# Side-chain swaps in a minibinder against an HTH arsR-type domain

The target was an HTH arsR-type domain-containing protein.

Target sequence: MDAQQRNQLAALFHALADPTRLQILEHLKIGEHKVKDLTEHLGLAQSTVSAHLACLRDSELVSVRTQGRASMYSLNDSPQLEQVLSKAGELSRPGITAHHWNEQHPHAEAEK

Starting binder sequence: FLLPVLIKLKQDGEEYEVDAWKNSENKYEFMFNLDDDSSDAQYDYFEAVLDYFKDNGFKVKEEDGILAVEMDEKIFEKVLKEMKKIEKEVNAAQ

Computed backbone of the complex, before any changes:
Amino acid sequence: MDAQQRNQLAALFHALADPTRLQILEHLKIGEHKVKDLTEHLGLAQSTVSAHLACLRDSELVSVRTQGRASMYSLNDSPQLEQVLSKAGELSRPGITAHHWNEQHPHAEAEK
Amino acid sequence: FLLPVLIKLKQDGEEYEVDAWKNSENKYEFMFNLDDDSSDAQYDYFEAVLDYFKDNGFKVKEEDGILAVEMDEKIFEKVLKEMKKIEKEVNAAQ
Repeated sequence: MDAQQRNQLAALFHALADPTRLQILEHLKIGEHKVKDLTEHLGLAQSTVSAHLACLRDSELVSVRTQGRASMYSLNDSPQLEQVLSKAGELSRPGITAHHWNEQHPHAEAEK
Repeated sequence: FLLPVLIKLKQDGEEYEVDAWKNSENKYEFMFNLDDDSSDAQYDYFEAVLDYFKDNGFKVKEEDGILAVEMDEKIFEKVLKEMKKIEKEVNAAQ
């Protein structure tokens, strides 16, 4: 894995490192959603959902498309993402808590 | 950052929220979150904002209800003021 691949993978995991974004992705597995669907289902303010969708869209994990005149959000590469999350769940053990990993650890490229 | 821009359209019973997001240096996105429940006034507002960007020489791209616009950070506050003026213009055109 070269440095560019490490940076890309780190950016992907950063996009996934939020419980609300994980909830959004779980809903999008069922099908396309408009923002209002997500705000109602999650009980979140529109601005909160929009910020998470912008992050997921910037990371290319979701796409937006127009259906009629509505903006609909959907997963990119849903089978691949589902496999990543499934395997991460297997790696995630009951002893893992935020207090062990609660600080962002910049992954220095020069670290060998 | 994300900044909710609250627009009061005369036809609507509640405020219409447009979410402005600073993607990176000099890149802003305006998420209009239009859907089949959106009023005609909300669609008129969207088109008026798009026209404002085109008419004032901004580099703007429209993709699926999102306006991606290049602008300096110090221009962003002026743009927010213009969006409030456009609110009044859309309301006056009823």

All structures were generated by a model, and the effects on binding were predicted from those interfaces rather than measured.

## The binder's strands and the loop at positions 64 and 65

The first mutant, G65Y, ranked about level with the starting design. In this binder loop, Gly65 had only grazed target Thr66 and Ser71, and tyrosine did little more, brushing the same residues and Arg69. The site appeared to have room for an aromatic ring without making use of it. The starting design remained the current lead.

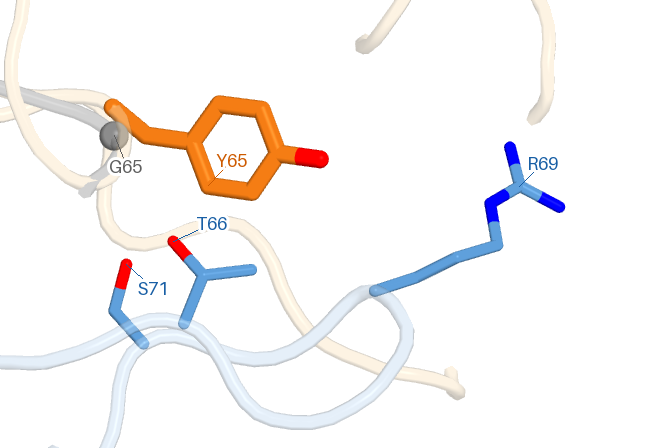
G65Y beside target Thr66, Arg69 and Ser71, with the old side chain in gray, the new one in orange and the target's residues in blue. Each close-up shows one of several predicted models, with close polar atoms joined by dashes; some don't hold up in repeat predictions, and the text doesn't count them.

With E17N and L34T together, predicted affinity fell sharply. Binder Glu17, on strand 2, had packed against target Gln46, hydrogen-bonded to it through the main chain and reached the backbone of target Ser47. Binder Leu34, in a loop, had paired backbone to backbone with target Ser71. The mutant could not be placed reliably on the target. Asparagine may have been too short to replace glutamate, but the swaps were not tested separately.

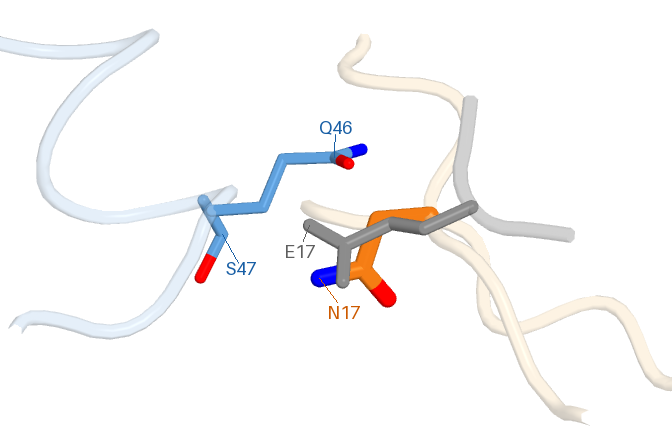
E17N with target Gln46 and Ser47.

The mutant combining E17W and I66A ranked far lower than the current lead. It put a bulky ring where binder Glu17 had met target Gln46 and Ser47, and removed most of the strand 5 side chain that had rested against target Arg57. Either change could have been costly, and the modelled complex was too uncertain to distinguish them.

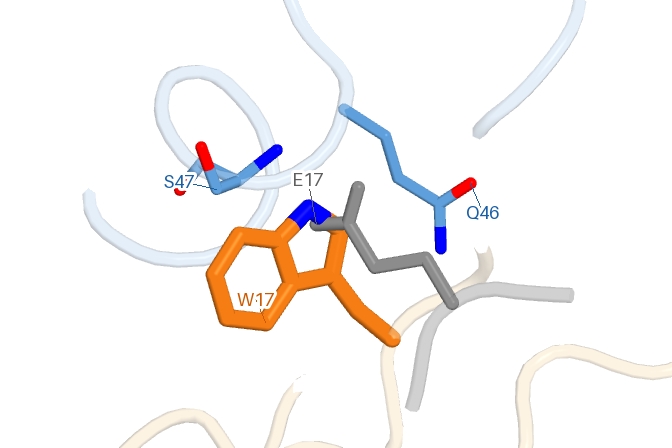
E17W with target Gln46 and Ser47.

E29F alone caused a large fall in predicted affinity. Binder Glu29, on strand 3, had formed a salt bridge with target Arg57, whereas the phenylalanine mutant had no dependable binding geometry. A bulky side chain with neither charge nor hydrogen-bonding groups was probably a poor fit for this polar site.

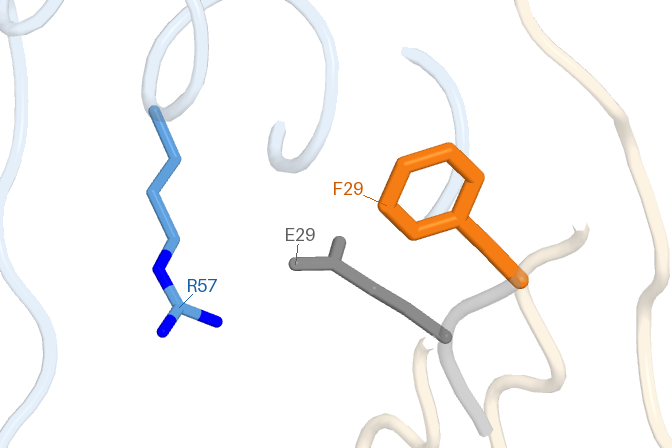
E29F with target Arg57.

D64A raised predicted affinity greatly. In its loop, binder Asp64 had lain against target Val64, Arg65 and Thr66, hydrogen-bonding to the threonine. Alanine gave up the Thr66 contacts but kept the remaining packing and a main-chain hydrogen bond to target Ser71. Elsewhere, binder Ser24 gained hydrogen bonds to target Asp58 and binder Asn33 met target Gln46, while binder Leu2 left target Ser50. Stripping water from the aspartate may have cost more than its hydrogen bonds repaid. This mutant became the current lead.

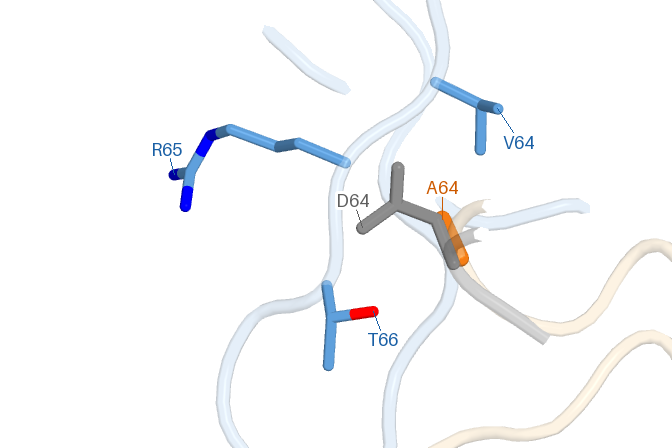
D64A with target Val64, Arg65 and Thr66.

## The target's helical face from Gln46 to Asp58

Adding N23K to the current lead gave a lower-ranking mutant. Binder Asn23, on strand 2, had scarcely reached target Asp58, and lysine formed a salt bridge with it. However, Asp58 lost its hydrogen bonds with binder Ser24 and now lay near the like charge of binder Glu29. The bridge from binder Asp37 to target Lys36 also disappeared. The new ion pair apparently did not make up for these changes.

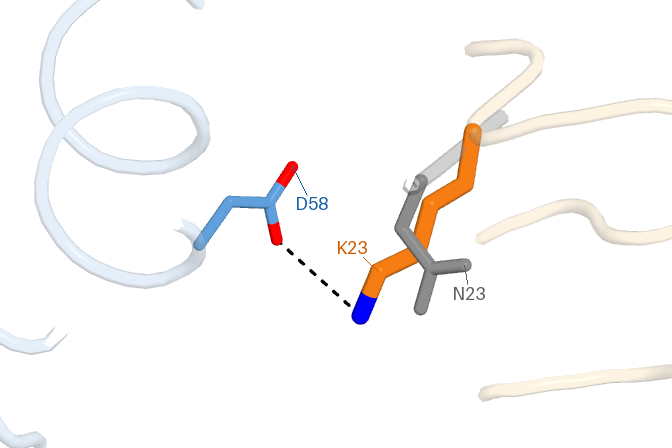
N23K with target Asp58.

Predicted affinity fell steeply when N33L was paired with D37E. Binder Glu37 kept the salt bridge that aspartate had made with target Lys36. In the same loop, binder Leu33 packed against target Val35 and Gln46 but could not reproduce the asparagine's hydrogen bond to target Ser50. Binder Trp21 and Ser24 also lost contact with target Asp58, although binder Asp35 gained a backbone bond to target Arg69. The contacts pointed more toward position 33, without excluding a cost at 37.

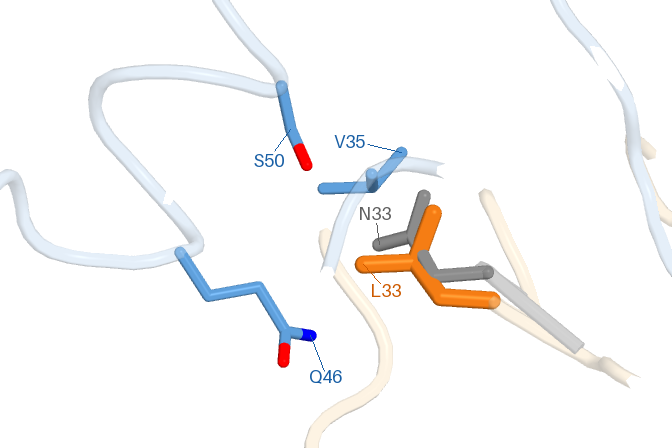
N33L with target Val35, Gln46 and Ser50.

The single swap M31H ranked far lower than the current lead. Binder Met31, on strand 3, had lain against target Ser50 and Ala54, while histidine only skimmed Ala54 and Tyr73. The contacts of binder Trp21 and Ser24 with target Asp58 were again lost. A flexible, nonpolar methionine probably followed the helix surface better than a rigid, polar ring could.

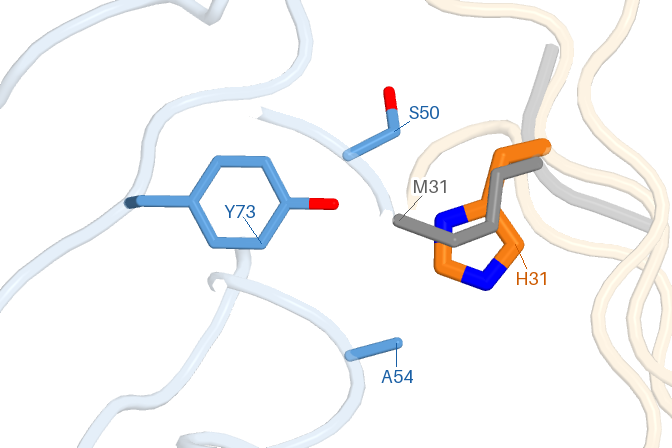
M31H with target Ser50, Ala54 and Tyr73.

L2H, S24A, E29Q and D37E together lowered predicted affinity. Binder Ala24 lost the serine's hydrogen bonds to target Asp58, and binder Gln29 exchanged the salt bridge with target Arg57 for hydrogen bonds to Arg57 and Asp58. Binder Glu37 still paired with target Lys36. There were also gains: binder His2, on strand 1, met target Ala51, binder Trp21 met target Cys55, and binder Asp36 bridged to target Lys34. The losses at 24 and 29 may have outweighed these, though no swap was isolated.

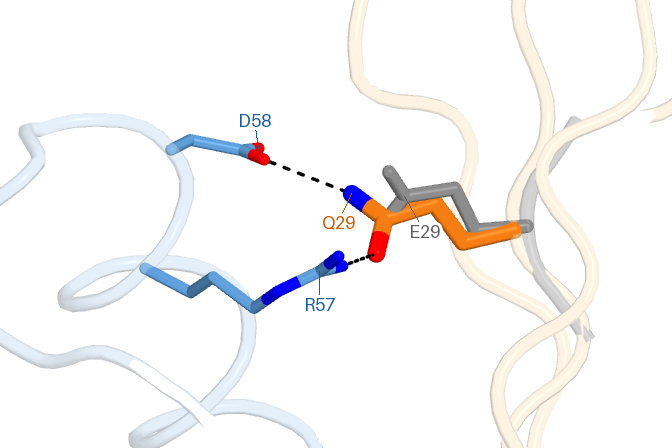
E29Q with target Arg57 and Asp58.

On its own, N33I ranked lower than the current lead. Like leucine before it, binder Ile33 packed against target Val35 and Gln46 and gave up the hydrogen bond to target Ser50. Once more, binder Trp21 and Ser24 parted from target Asp58, while binder Asp35 bonded to the backbone of target Arg69. The repeated pattern suggested that nonpolar packing here was no substitute for the asparagine's amide.

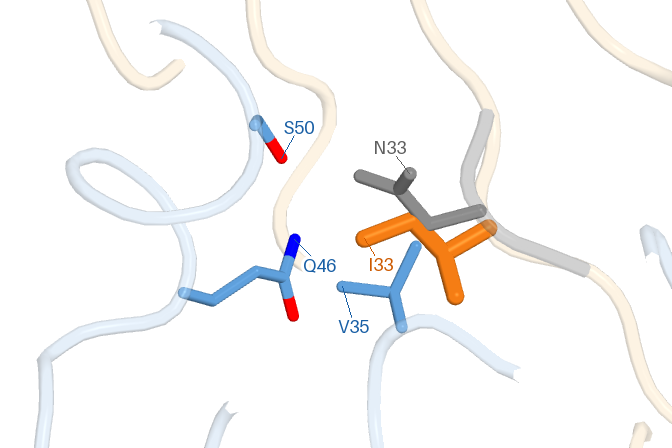
N33I with target Val35, Gln46 and Ser50.

## Binder strand 2 and the interface loops

A mutant carrying E17D, L34Y, D35T and A64S showed a large fall in predicted affinity. The shorter binder Asp17 kept its main-chain bond to target Gln46 but no longer packed there or reached target Ser47. Binder Tyr34 and Ser64 preserved their predecessors' contacts, including the bonds to target Ser71. Binder residue 35 shifted from target Ala70 to Lys34, and binder Glu63 lost contact with target Val64. Reduced reach at 17 was a plausible contributor, but the loop swaps could also have mattered.

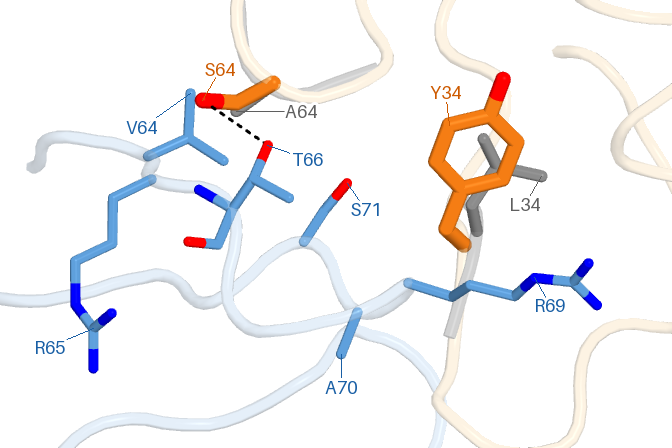
A64S and L34Y with target Val64, Arg65, Thr66, Arg69, Ala70 and Ser71.

The combination of D19T, N23R, M31T and D37Q ranked far lower, and its position on the target could not be modelled with confidence. Binder Asp19, on strand 2, had hydrogen-bonded to target Gln46 and Ser50, and binder Met31 had covered target Ser50 and Ala54. Short, branched threonines may have served neither role. The mutant also placed an arginine at a site near target Asp58 and removed the charge that had paired with target Lys36.

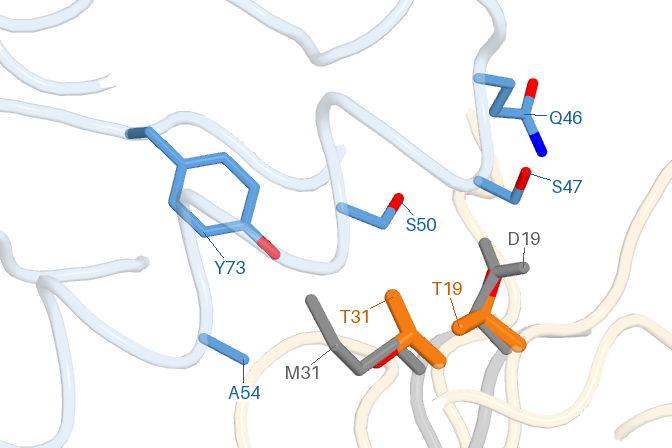
D19T and M31T with target Gln46, Ser47, Ser50, Ala54 and Tyr73.

With E17Q and G65Y, predicted affinity rose. Binder Gln17 retained the packing and main-chain bond at target Gln46 but lost the bond to Ser47. Binder Tyr65 settled against target Thr66 and Arg69, where glycine had only grazed Ser71. Binder Leu2 regained target Ser50, while binder Asp19, Asn33 and Ser38 lost contacts with target Ser47, Gln46 and Arg69, respectively. Because G65Y alone had been neutral in the starting design, any benefit from the ring may have depended on Ala64 or Gln17. Both swaps entered the current lead.

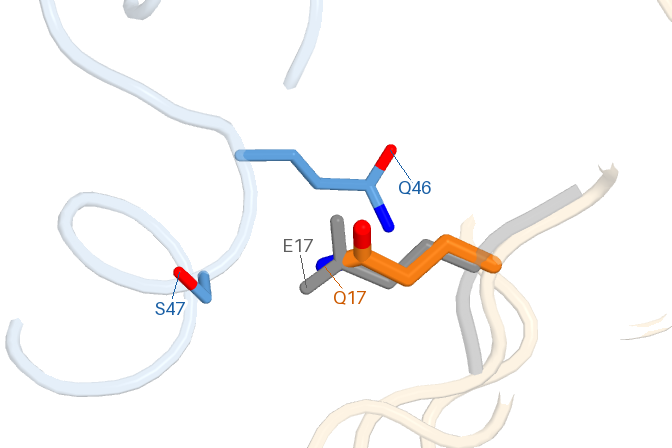
E17Q with target Gln46 and Ser47.

The next mutant, with L2V, Q17E, W21L and L34P, ranked higher again and became the current lead. Restoring binder Glu17 recovered the bond to the backbone of target Ser47. Binder Val2 kept target Ser47 and Ala51 but left Ser50, and binder Leu21 rested on Ala51 instead of the tryptophan's partners, Ala54 and Asp58. Binder Pro34 preserved the backbone bond to target Ser71, possibly while stiffening the loop.

Binder Pro4 and Asp19 also gained packing against target Ser47, so the smaller side chains may have let the sheet sit closer to that end of the helix. The combination tolerated some apparent costs: target Asp58 lost its bonds with binder Ser24 and lay near binder Glu29, and binder Asp35 left target Ala70. No individual swap could be credited.

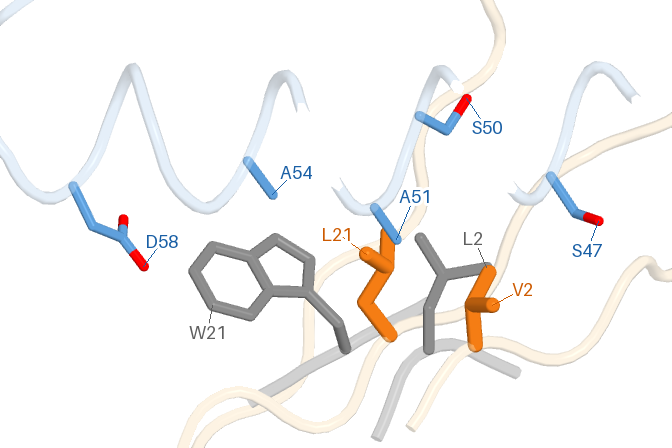
L2V and W21L with target Ser47, Ser50, Ala51, Ala54 and Asp58.

Predicted affinity fell markedly with V2S, L21A, D36H and A64L, and no trustworthy arrangement of the complex emerged. The swaps trimmed the nonpolar binder side chains on target Ala51, removed the acid paired with target Lys34, and enlarged the residue beside target Val64 and Arg65. Lost packing, lost charge pairing and crowding were all possible causes.

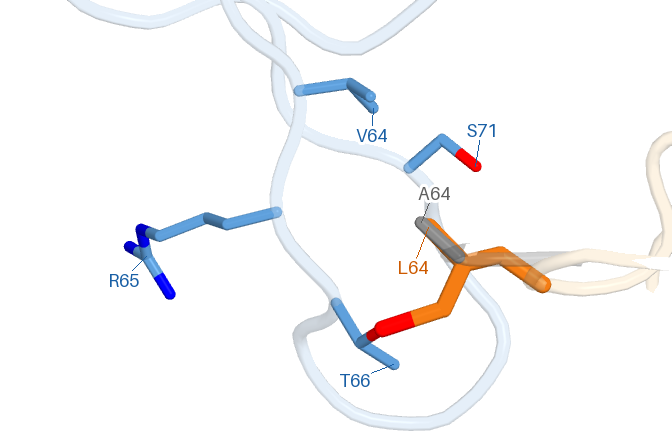
A64L with target Val64, Arg65, Thr66 and Ser71.

## The binder loop along target Arg69 to Ser71

E17Q with P34I ranked lower than the current lead. Binder Gln17 again lacked the bond to target Ser47, while binder Ile34 kept the backbone pairing with target Ser71. Binder Asp35 gained packing against target Ala70, as did binder Tyr65 against target Thr66 and Arg69. In exchange, binder Pro4, Asn33 and Asp36 lost their respective contacts with target Ser47, Ser50 and Lys34. Since E17Q had earlier been part of a rise, glutamine could not be judged unfavorable in every setting.

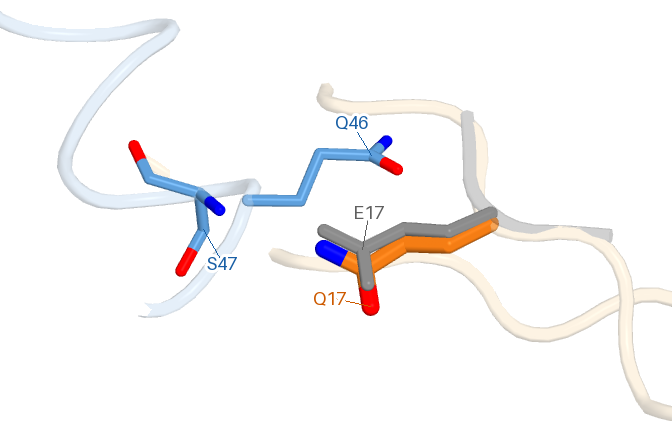
E17Q with target Gln46 and Ser47.

Introducing M31Q and P34A brought a fall in predicted affinity. Binder Gln31 kept the methionine's packing against target Ser50 and added hydrogen bonds to it, and binder Ala34 still bonded to target Ser71. Binder Asn33 gained contact with target Gln46. Target Arg69 acquired bonds to the main chain of binder Asp35 and Ser38 but lost its packing and hydrogen bond with binder Tyr43, on helix 1. That loss, or the cost of burying a polar amide, may have outweighed the new bonds.

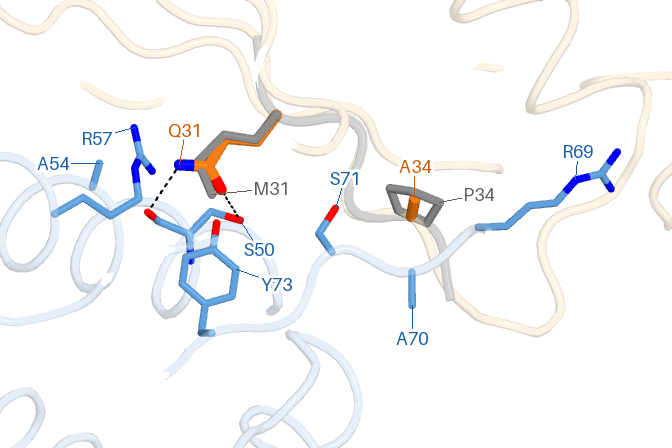
M31Q and P34A with target Ser50, Ala54, Arg57, Arg69, Ala70, Ser71 and Tyr73.

The S38P mutant ranked lower as well. Binder Ser38 had made no consistent target contact in the current lead, and proline packed against target Arg69. Nearby, binder Pro34 gained packing against target Arg69 and Ala70, and binder Asp35 bridged to target Lys36. However, the hydrogen bonds from binder Pro34 and Tyr43 to the target backbone at Ser71 and Arg69 were lost. A proline here probably bent the loop away from its earlier pairing.

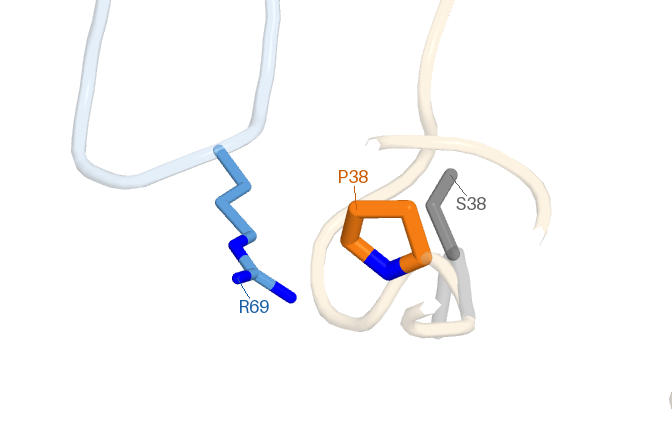
S38P with target Arg69.

For the mutant with V2L, N23Y, E29Q and P34S, predicted affinity fell. Binder Leu2 added contact with target Ser50, binder Tyr23 covered target Ala54 and Asp58, and binder Ser34 kept the bond to target Ser71. Binder Gln29 relieved the like-charge approach to Asp58 but reduced the salt bridge with target Arg57 to a hydrogen bond. Although binder Asn33, Asp35 and Asp37 gained contacts, binder Tyr43 parted from target Arg69. The changes at these arginines offered a possible explanation, which the combined swaps left unconfirmed.

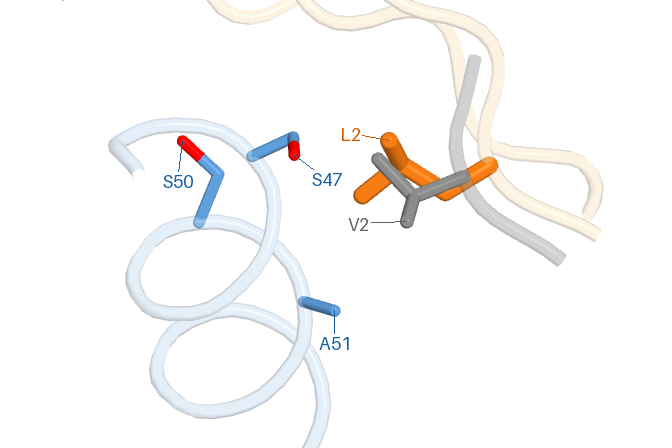
V2L with target Ser47, Ser50 and Ala51.

## The interface as a whole

The best design overall was the mutant made by L2V, Q17E, W21L and L34P. It differed from the start by L2V, W21L, L34P, D64A and G65Y, ranked far higher, and had a confidently predicted interface.

Final binder sequence: FVLPVLIKLKQDGEEYEVDALKNSENKYEFMFNPDDDSSDAQYDYFEAVLDYFKDNGFKVKEEAYILAVEMDEKIFEKVLKEMKKIEKEVNAAQ

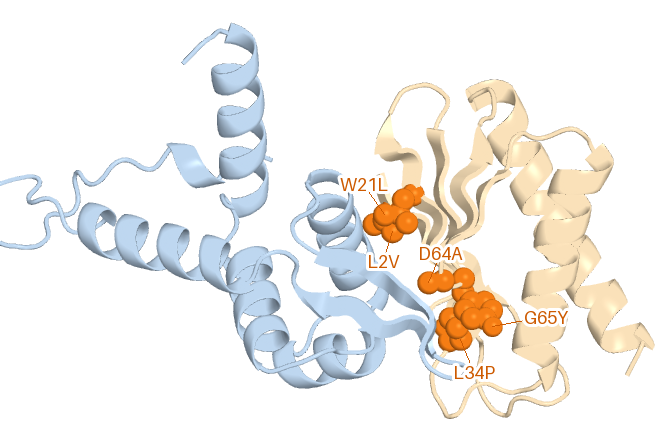
The final complex, with the target in pale blue, the binder in pale orange and side chains that differ from the start as orange spheres.

At target Gln46, Ser47 and Ser50, the predictions favored polar partners: binder Asp19, Asn33 and a long polar side chain at 17, either glutamate or glutamine. Beside them, the best design used modest nonpolar side chains, with binder Val2, Pro4, Leu21 and Met31 covering target Ser47, Ser50 and Ala51. Its acidic Glu29, Asp36 and Asp40 paired with target Arg57, Lys34 and Arg69, respectively, and binder Ile66 also lay against Arg57.

Along the target's strands and the adjoining loop, the predictions favored a small, uncharged alanine at binder position 64, the clearest gain from any single swap. They also favored keeping the backbone bond from binder residue 34, proline in the best design, to target Ser71, along with the contacts of binder Tyr43 with target Arg69. Binder Tyr65 was retained but made no steady contact in the final model.

The predictions argued against aspartate at binder position 64, phenylalanine at 29, histidine at 31, branched nonpolar residues at 33, lysine at 23 and proline at 38. Mutants that added a salt bridge, hydrogen bond or patch of packing often ranked lower when existing contacts were lost, so a swap was best judged by its modelled effect on the whole interface.